A proline on the surface of the target, a bacterial acetyl-coenzyme A synthetase, offered the binder a nonpolar ring flanked by arginines. A 92-residue helical minibinder was modelled across this proline and the neighbouring loops and strands, then mutated, with each candidate compared against the working design, the best obtained up to that point. All structures were computed, and each outcome reflects a predicted score for the interface, not a measured affinity.

Target sequence: MTAHGGLIIHGRSDATLNPGGVRIGTAEIYAQVEQIPEVLEALAIGQDFDGDVRVILFVRLRDGVTLDADLDKRLRTKIRTGASPRHVPAKIVAVTDIPRTKSGKITELAVRDVVHGRVVKNKEALANPEALDLFRDLAELAS

Starting binder: GEEERKNFVKELEEILKKYGLEKKAYLREAIREAGESGDPDNIIFVFELLFEYLIELAKLSKEEIIEEYKRLYNKIEDENIKKTLKEFIEKQ

Computed backbone of the complex, before any changes:
């Protein structure tokens, strides 16, 4: 759990992703994203794509903020310069909610399963299981 | 123009092939997006990203990568990309 500039990102542990065969930790992504005031929450996952893995960053934004080209570029630049080029997500996608357990832990594995079209087991452990629908069949992730 | 930026994509994909990185979809997607946009920040990003992958996966030294980029410079047709690459090489 980290805090920076009043933003608190609860319930995520560092995960290891392997985009292009190079190992990265998601904590380095979160450390940069938490410095962007428009972002309330973020979740990074690896998506299987074209025989490889690419990083998808989901963001929940402040009310009234949209993920326009300027914000997308700011996020990518912040991650590139603050962490590394290899940490830069292939896609950044805005969502209105992120699923959590009843204890408040973000459910990275559940989101990853939904993104890959897999069945999420143990939905009853989620505080907000309806949020899973936000990640199903996303057009941004199809290509 | 667009035709000269297609040369950039082709030449970078040849480097991927040379070092066994042609199946790295993440690298290929970044290269194609940079070629399509022509945005200098995306071009720089590609050179930085490829530099890291050549070290990490192809085990090249920094000197070997710089030599590869100098050969690439001679093959790139787009003048803005050539300038960007030249500046990138000089900063290393």
């Amino acid at each position: 759990m980290t805090a920076h500039g009043g933003l608190i990102i609860h319930g995520r542990s560092d995960a290891t992703l392997n985009p292009g065969g190079v190992r990265i930790g998601t904590a380095e992504i979160y450390a940069q994203v938490e410095q962007i005031p428009e972002v309330l929450e973020a979740l990074a996952i690896g998506q299987d794509f074209d025989g490889d893995v690419r990083v998808i960053l989901f963001v929940r934004l402040r009310d009234g903020v949209t993920l326009d080209a300027d914000l997308d570029k700011r996020l990518r630049t912040k991650i590139r310069t603050g962490a590394s080029p290899r940490h830069v997500p292939a896609k950044i996608v805005a969502v209105t909610d992120i699923p959590r357990t009843k204890s408040g832990k973000i459910t990275e594995l559940a989101v990853r399963d939904v993104v890959h079209g897999r069945v999420v087991k143990n939905k009853e452990a989620l505080a907000n299981p309806e949020a899973l629908d936000l990640f199903r069949d996303l057009a941004e992730l199809a290509s | 123009g667009e035709e000269e930026r297609k040369n950039f994509v082709k030449e970078l994909e040849e480097i991927l092939k040379k070092y066994g990185l042609e199946k790295k979809a993440y690298l290929r997607e970044a290269i194609r997006e940079a070629g399509e946009s022509g945005d200098p920040d995306n071009i720089i990003f590609v050179f930085e990203l490829l530099f890291e992958y050549l070290i990490e996966l192809a085990k090249l030294s920094k000197e070997e990568i710089i030599e590869e980029y100098k050969r690439l410079y001679n093959k790139i047709e787009d003048e803005n990309i050539k300038k960007t690459l030249k500046e990138f090489i000089e900063k290393q």

In the starting model, binder helix 3 covered that proline, target Pro85, with Phe45 and Leu49, while its Glu48 and Glu52 formed salt bridges with target Arg80 and Arg86. Further along, binder Tyr53 and Leu57 rested on target Val22. Binder helix 2 faced the target's strands around Asp52 and Arg54.

The first candidate combined aspartate 39 to threonine, glutamate 52 to leucine and glutamate 56 to aspartate, and gave a large predicted loss. Binder Asp39 and Glu52 had paired with target Lys73 and Arg86, whereas Glu56 had only grazed target Val22. The mutant could not be placed reliably on the target. Removing acids from a basic surface was a plausible cause, although no mutation was isolated.

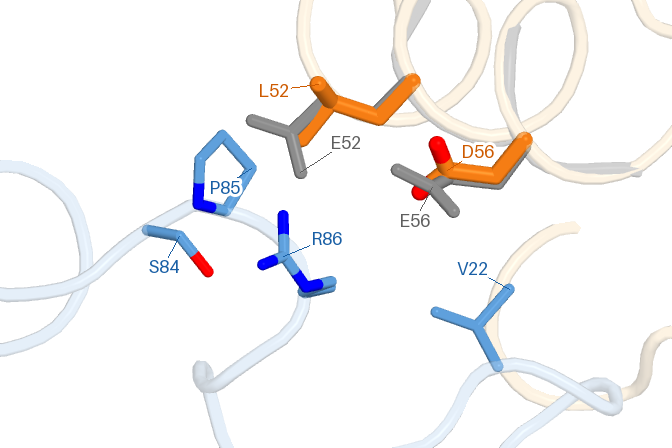
Glutamate 52 to leucine and glutamate 56 to aspartate are overlaid on the earlier pose near target Val22, Pro85 and Arg86, with old side chains gray, new ones orange and target residues blue. In every panel, a dashed line is a polar contact in that particular model; the text follows the consensus of the predictions, so the two can differ.

Leucine 57 to tyrosine, in helix 3, was predicted to weaken binding greatly. The leucine had lain against target Val22, and no dependable complex emerged with tyrosine. A longer, rigid ring with a polar tip may have fitted this small nonpolar patch poorly.

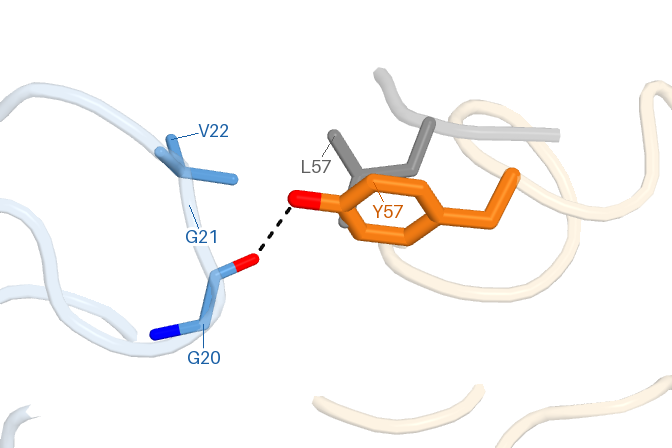
Leucine 57 to tyrosine is shown beside target Gly20, Gly21 and Val22.

Tyrosine 26 to glutamine, in helix 2, produced a large predicted gain and entered the working design. The tyrosine had leaned on target Pro19 and Ala90 and hydrogen-bonded to the backbone of Val88. Glutamine bonded to the target backbone at Pro85 and Val88, suggesting that a slim, flexible amide suited these exposed main-chain groups better than a ring. Elsewhere, binder Glu52 settled against target Arg86, while binder Asp39 lost target Lys73 and binder Tyr53 lost target Pro19 and Gly20.

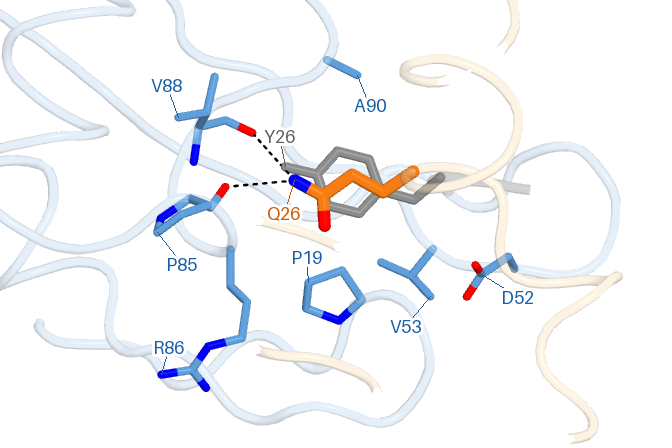
Tyrosine 26 to glutamine is shown among target Pro19, Asp52, Pro85, Val88 and Ala90.

A candidate carrying alanine 25 to lysine, arginine 28 to lysine and phenylalanine 45 to tryptophan was far inferior by the score. Binder Ala25 had contacted target Asp52, Arg28 had paired with target Asp50, and Phe45 had nestled among target Arg80, Pro85 and Val88. The new binding geometry was uncertain. Tryptophan may have overfilled the phenylalanine's space, but either lysine could also have been responsible.

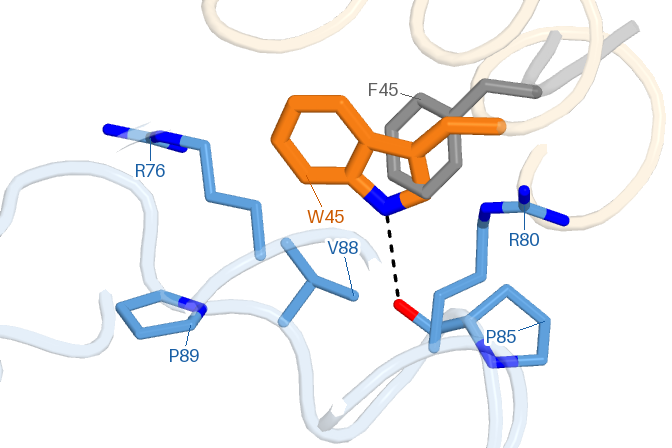
Phenylalanine 45 to tryptophan is shown with target Arg76, Arg80, Pro85 and Val88.

Glutamate 33 to tyrosine, in helix 2, was predicted to strengthen binding and was retained. The glutamate had made no lasting contact, whereas tyrosine hydrogen-bonded to target Asp72 and lay against Arg76. An aromatic ring can rest along an arginine while its hydroxyl reaches a carboxylate, which probably extended the interface here. Binder Gln26 also shifted, exchanging its bond to the target backbone at Pro85 for one at Val55 and touching target Pro19 and Arg54.

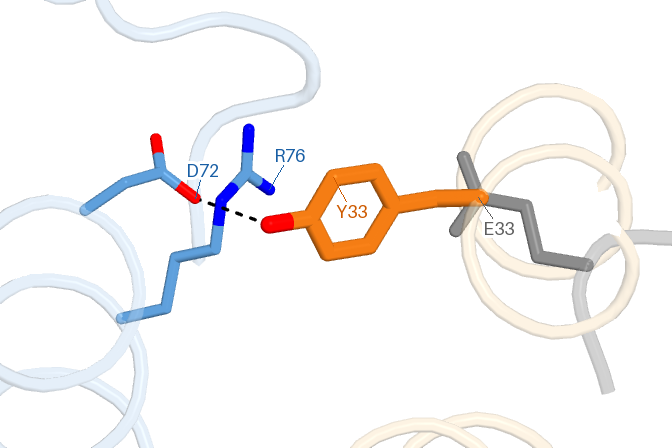
Glutamate 33 to tyrosine is shown beside target Asp72 and Arg76.

Lysine 83 to glutamate left the score essentially unchanged and was not kept. Neither side chain at this helix 5 position engaged the target, consistent with the indifference to charge reversal.

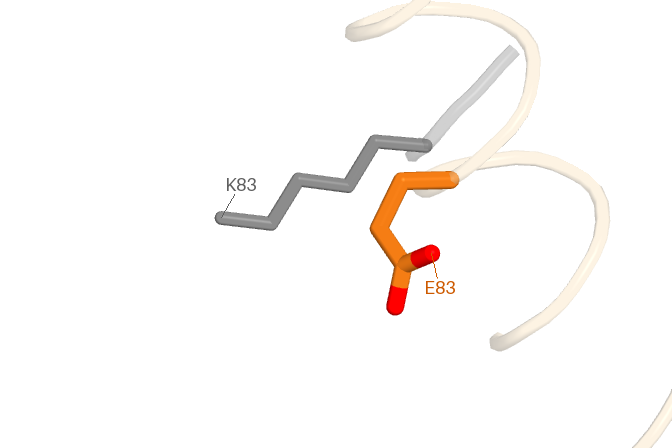
Lysine 83 to glutamate is shown with no target residue close enough to draw.

Lysine 6 to glutamate, in helix 1, was likewise neutral by the score. This position also lacked a persistent target contact before and after mutation, and the lysine stayed.

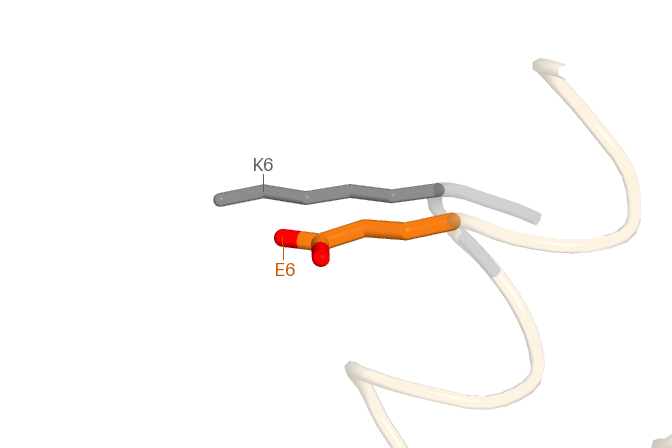
Lysine 6 to glutamate is shown without any nearby target residue.

Pairing asparagine 42 to aspartate with isoleucine 44 to leucine, both in helix 3, made no appreciable predicted difference, and neither was adopted. Unlike the asparagine, Asp42 engaged target Lys73 through a salt bridge, but binder Asp41 lost its own bridge to that lysine, so the acids apparently just traded roles. Binder position 44 remained at the fringe of target Arg80.

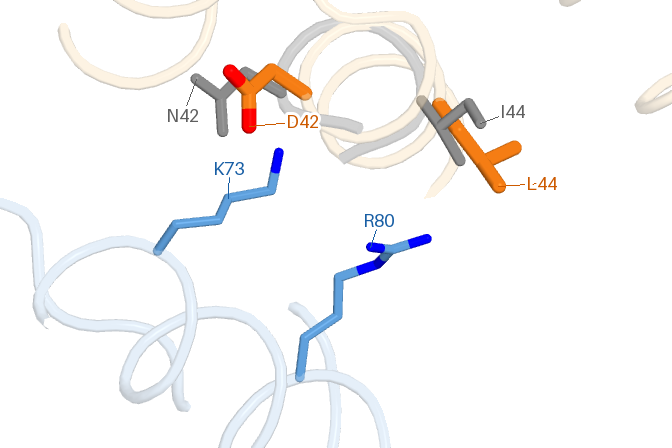
Asparagine 42 to aspartate and isoleucine 44 to leucine are shown near target Lys73 and Arg80.

The combination of alanine 34 to glycine, asparagine 42 to aspartate and glutamate 67 to lysine was superior by the score, and all three were carried forward. Binder Asp42 again took over target Lys73 from Asp41, this time lying against it as well as pairing with its charge. Binder positions 34 and 67, in helices 2 and 4, had no stable target contact in either form. Because the similar exchange had just been neutral, the contacts did not clearly explain the gain.

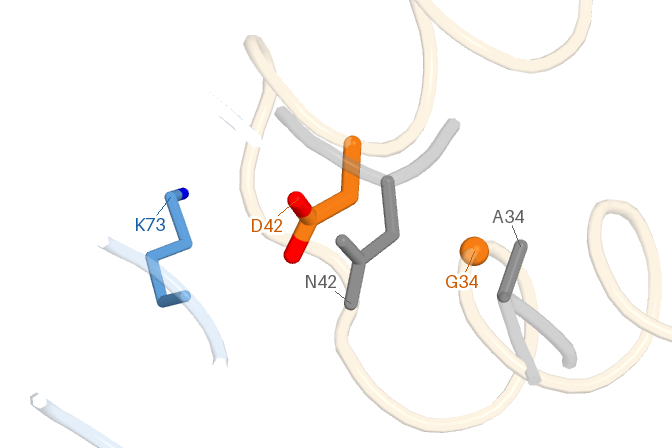
Asparagine 42 to aspartate and alanine 34 to glycine are shown with target Lys73.

Glutamate 48 to tryptophan, in helix 3, caused a large predicted loss. The glutamate had formed a salt bridge with target Arg80 while resting on Pro85. Tryptophan gave up the bridge and only brushed the proline, and binder Lys24 no longer lay against target Gly20. Added bulk apparently could not replace a well-placed negative charge.

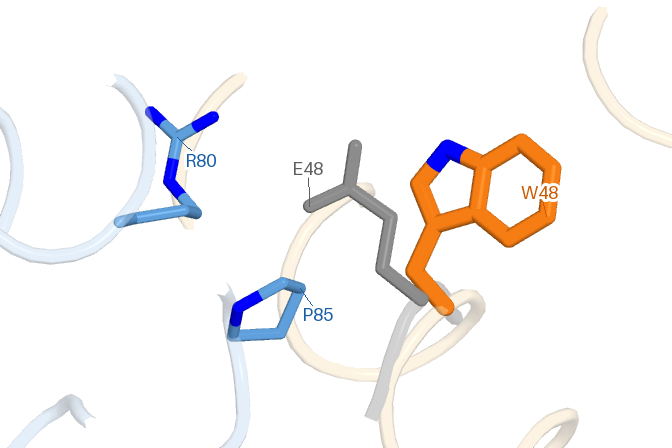
Glutamate 48 to tryptophan is shown beside target Arg80 and Pro85.

Together, glutamine 26 to tyrosine, glutamate 29 to glutamine and tyrosine 33 to glutamate were predicted to weaken binding. Binder position 26 lost its hydrogen bonds to the target backbone at Val55 and Ala90, position 29 held target Arg54 by a hydrogen bond in place of a salt bridge, and position 33 released target Asp72 and Arg76. New contacts, including a bridge from binder Arg28 to target Asp50, did not compensate. Any of the three mutations could have contributed.

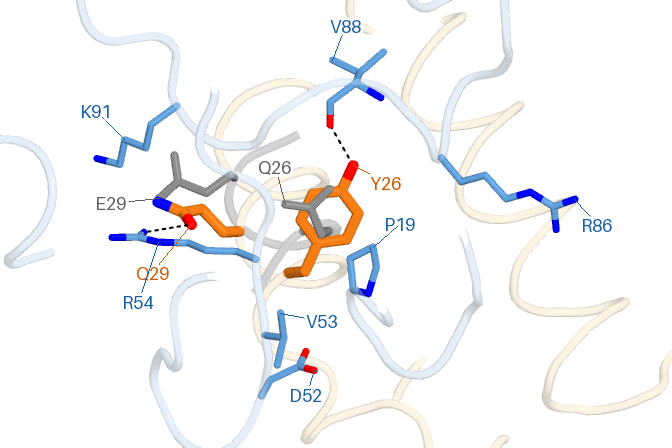
Glutamine 26 to tyrosine and glutamate 29 to glutamine are shown near target Pro19, Asp52, Arg54 and Val88.

With aspartate 41 to glutamate, the candidate scored level with the working design and was set aside. The aspartate, in helix 3, had by then only skimmed target Lys73 and Arg80, and the longer glutamate reached a salt bridge with Arg80. That arginine was already paired with binder Glu48, which may explain why another acid added little.

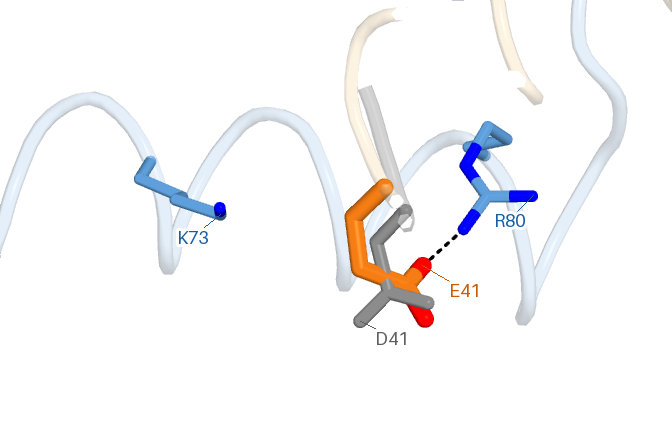
Aspartate 41 to glutamate is shown with target Lys73 and Arg80.

Alanine 25 to lysine, aspartate 39 to tyrosine and glutamate 48 to proline jointly gave a large predicted loss. No trustworthy pose was obtained. In the working design, Ala25 had touched target Asp52 and Arg54, the loop residue Asp39 had regained target Lys73, and Glu48 had paired with target Arg80. Removing these acids, putting proline inside a helix and bringing lysine near an arginine were all possible causes.

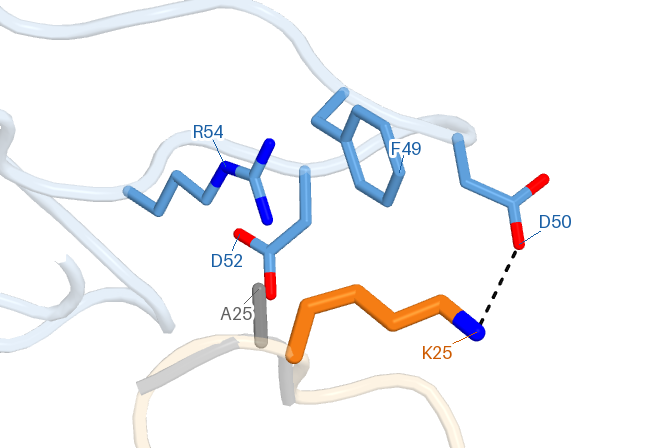
Alanine 25 to lysine is shown among target Phe49, Asp50, Asp52 and Arg54.

Glutamine 26 to phenylalanine proved inferior by the score. The ring lay against target Pro19, Gly20 and Arg54, but could not reproduce the glutamine's hydrogen bonds to the target backbone at Val55, Val88 and Ala90. Although some contacts were gained elsewhere, the result suggested that polar bonding mattered more here than nonpolar coverage.

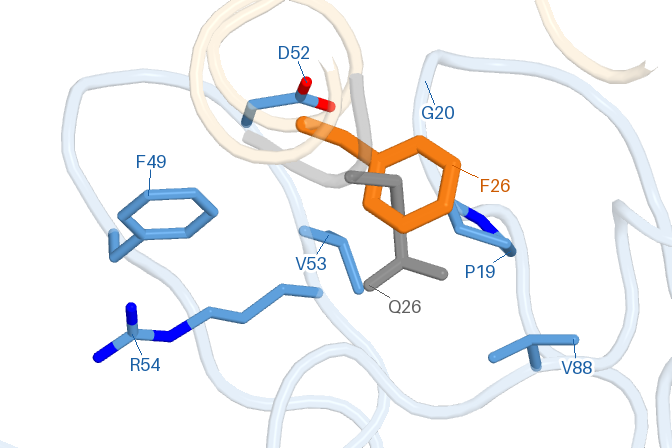
Glutamine 26 to phenylalanine is shown among target Pro19, Gly20, Asp52, Arg54 and Val88.

On its own, tyrosine 33 to glutamate was predicted to weaken binding sharply. Contacts with target Asp72 and Arg76 gave way to a marginal approach to target Lys91, and binder Gln26 and Glu29 both lost hold of target Ala90. The tyrosine may therefore have helped seat helix 2 as a whole. The loss exceeded that of the earlier triple mutant containing this reversion, so the effects did not appear simply additive.

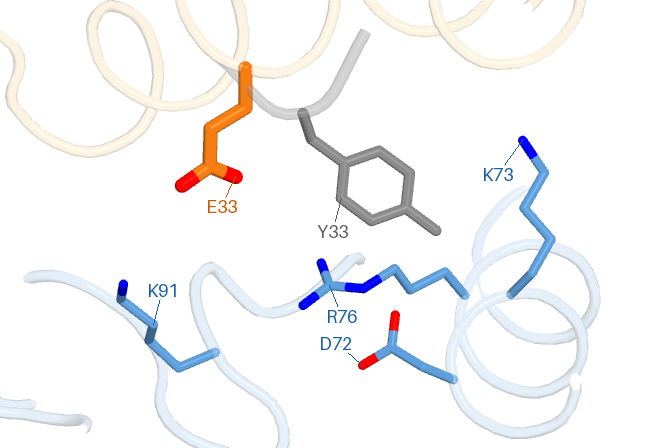
Tyrosine 33 to glutamate is shown with target Asp72, Lys73, Arg76 and Lys91.

Mutating aspartate 41 to tryptophan made the candidate far inferior by the score. Where the aspartate had scarcely reached the target, tryptophan lay against target Thr77, Arg80 and Thr81, with hydrogen bonds to Thr77 and, through its own backbone, Arg80. These added contacts did not explain the loss. Since glutamate had been tolerated, an acid may simply have suited this basic region better.

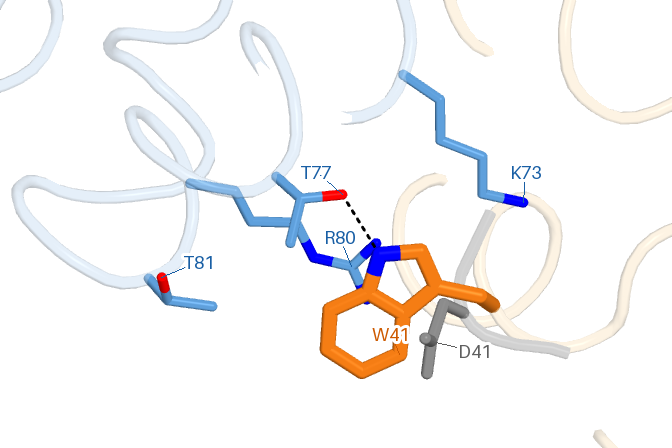
Aspartate 41 to tryptophan is shown beside target Lys73, Thr77, Arg80 and Thr81.

Glutamate 29 to proline led to a large predicted loss. The glutamate had bridged to target Arg54 and touched Ala90, and the mutant had no well-defined placement. Proline lacks both the charge and the backbone hydrogen needed within a helix, so it may have distorted helix 2 as well as removing the ion pair.

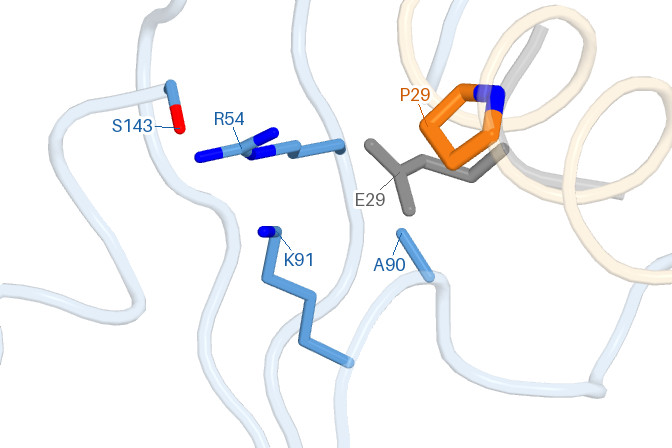
Glutamate 29 to proline is overlaid on the earlier pose near target Arg54, Ala90 and Lys91.

Alanine 25 to leucine with glutamate 56 to leucine yielded a predicted gain, and both joined the working design. Leu25 kept the alanine's contacts with target Asp52 and Arg54 and also reached target Phe49. Leu56, like the glutamate before it, hardly met target Val22 and Arg86. Binder Arg28 regained its bridge to target Asp50, and binder Glu52 lay against target Arg86 again. The new nonpolar contact with the phenylalanine was a plausible source of the gain, but neither mutation was tested alone.

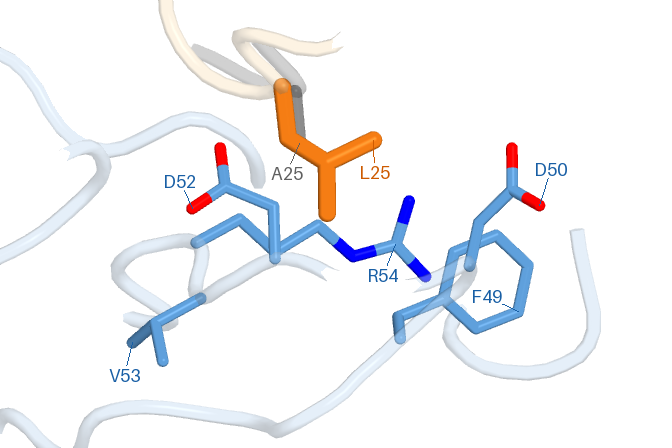
Alanine 25 to leucine is shown among target Phe49, Asp50, Asp52 and Arg54.

Glutamine 26 to tryptophan was predicted to weaken binding severely. The glutamine had fitted against target Pro19 and Val55 and bonded to the backbone of Val55 and Val88, whereas tryptophan gave no credible complex. As with tyrosine and phenylalanine, a rigid ring probably could not reach the same set of backbone groups, and this larger one may also have crowded the site.

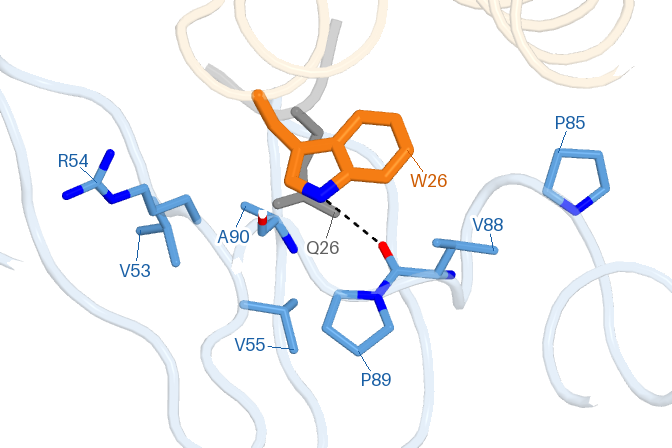
Glutamine 26 to tryptophan is shown among target Arg54, Val55, Pro85, Val88 and Ala90.

The best design overall carried alanine 25 to leucine, tyrosine 26 to glutamine, glutamate 33 to tyrosine, alanine 34 to glycine, asparagine 42 to aspartate, glutamate 56 to leucine and glutamate 67 to lysine. It was far superior to the starting binder by the score, and its interface was predicted with confidence.

Final binder: GEEERKNFVKELEEILKKYGLEKKLQLREAIRYGGESGDPDDIIFVFELLFEYLILLAKLSKEEIIKEYKRLYNKIEDENIKKTLKEFIEKQ

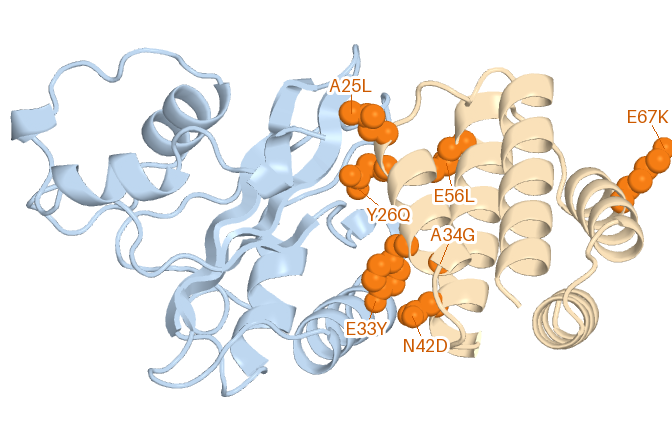
The whole final complex is shown with the target pale blue, the binder pale orange and the side chains that differ from the start as orange spheres.

On binder helix 2, the predictions favored a slim polar side chain at position 26, where glutamine bonded to the target backbone, and a tyrosine at position 33 to lie along target Arg76. These preferences had the firmest support, because single mutations isolated them. The favored design also placed Leu25 against target Phe49, and matched charges through Arg28 with target Asp50 and Glu29 with target Arg54.

Along binder helix 3 and the preceding loop, the predictions favored acids facing the target's basic residues: Asp39 and Asp42 for target Lys73, Glu48 for target Arg80 and Glu52 for target Arg86. These bordered nonpolar contacts made by binder Phe45 and Leu49 on target Pro85, and by binder Tyr53 and Leu57 on target Val22, although several of these positions were never varied alone. The predictions disfavored aromatic rings at binder position 26, glutamate at 33, tryptophan at 41 or 48, tyrosine at 57 and proline within the contacting helices. Extra bulk or an extra salt bridge was not sufficient for a predicted gain, and the favored side chains were generally those that matched the shape and polarity of the target surface opposite them.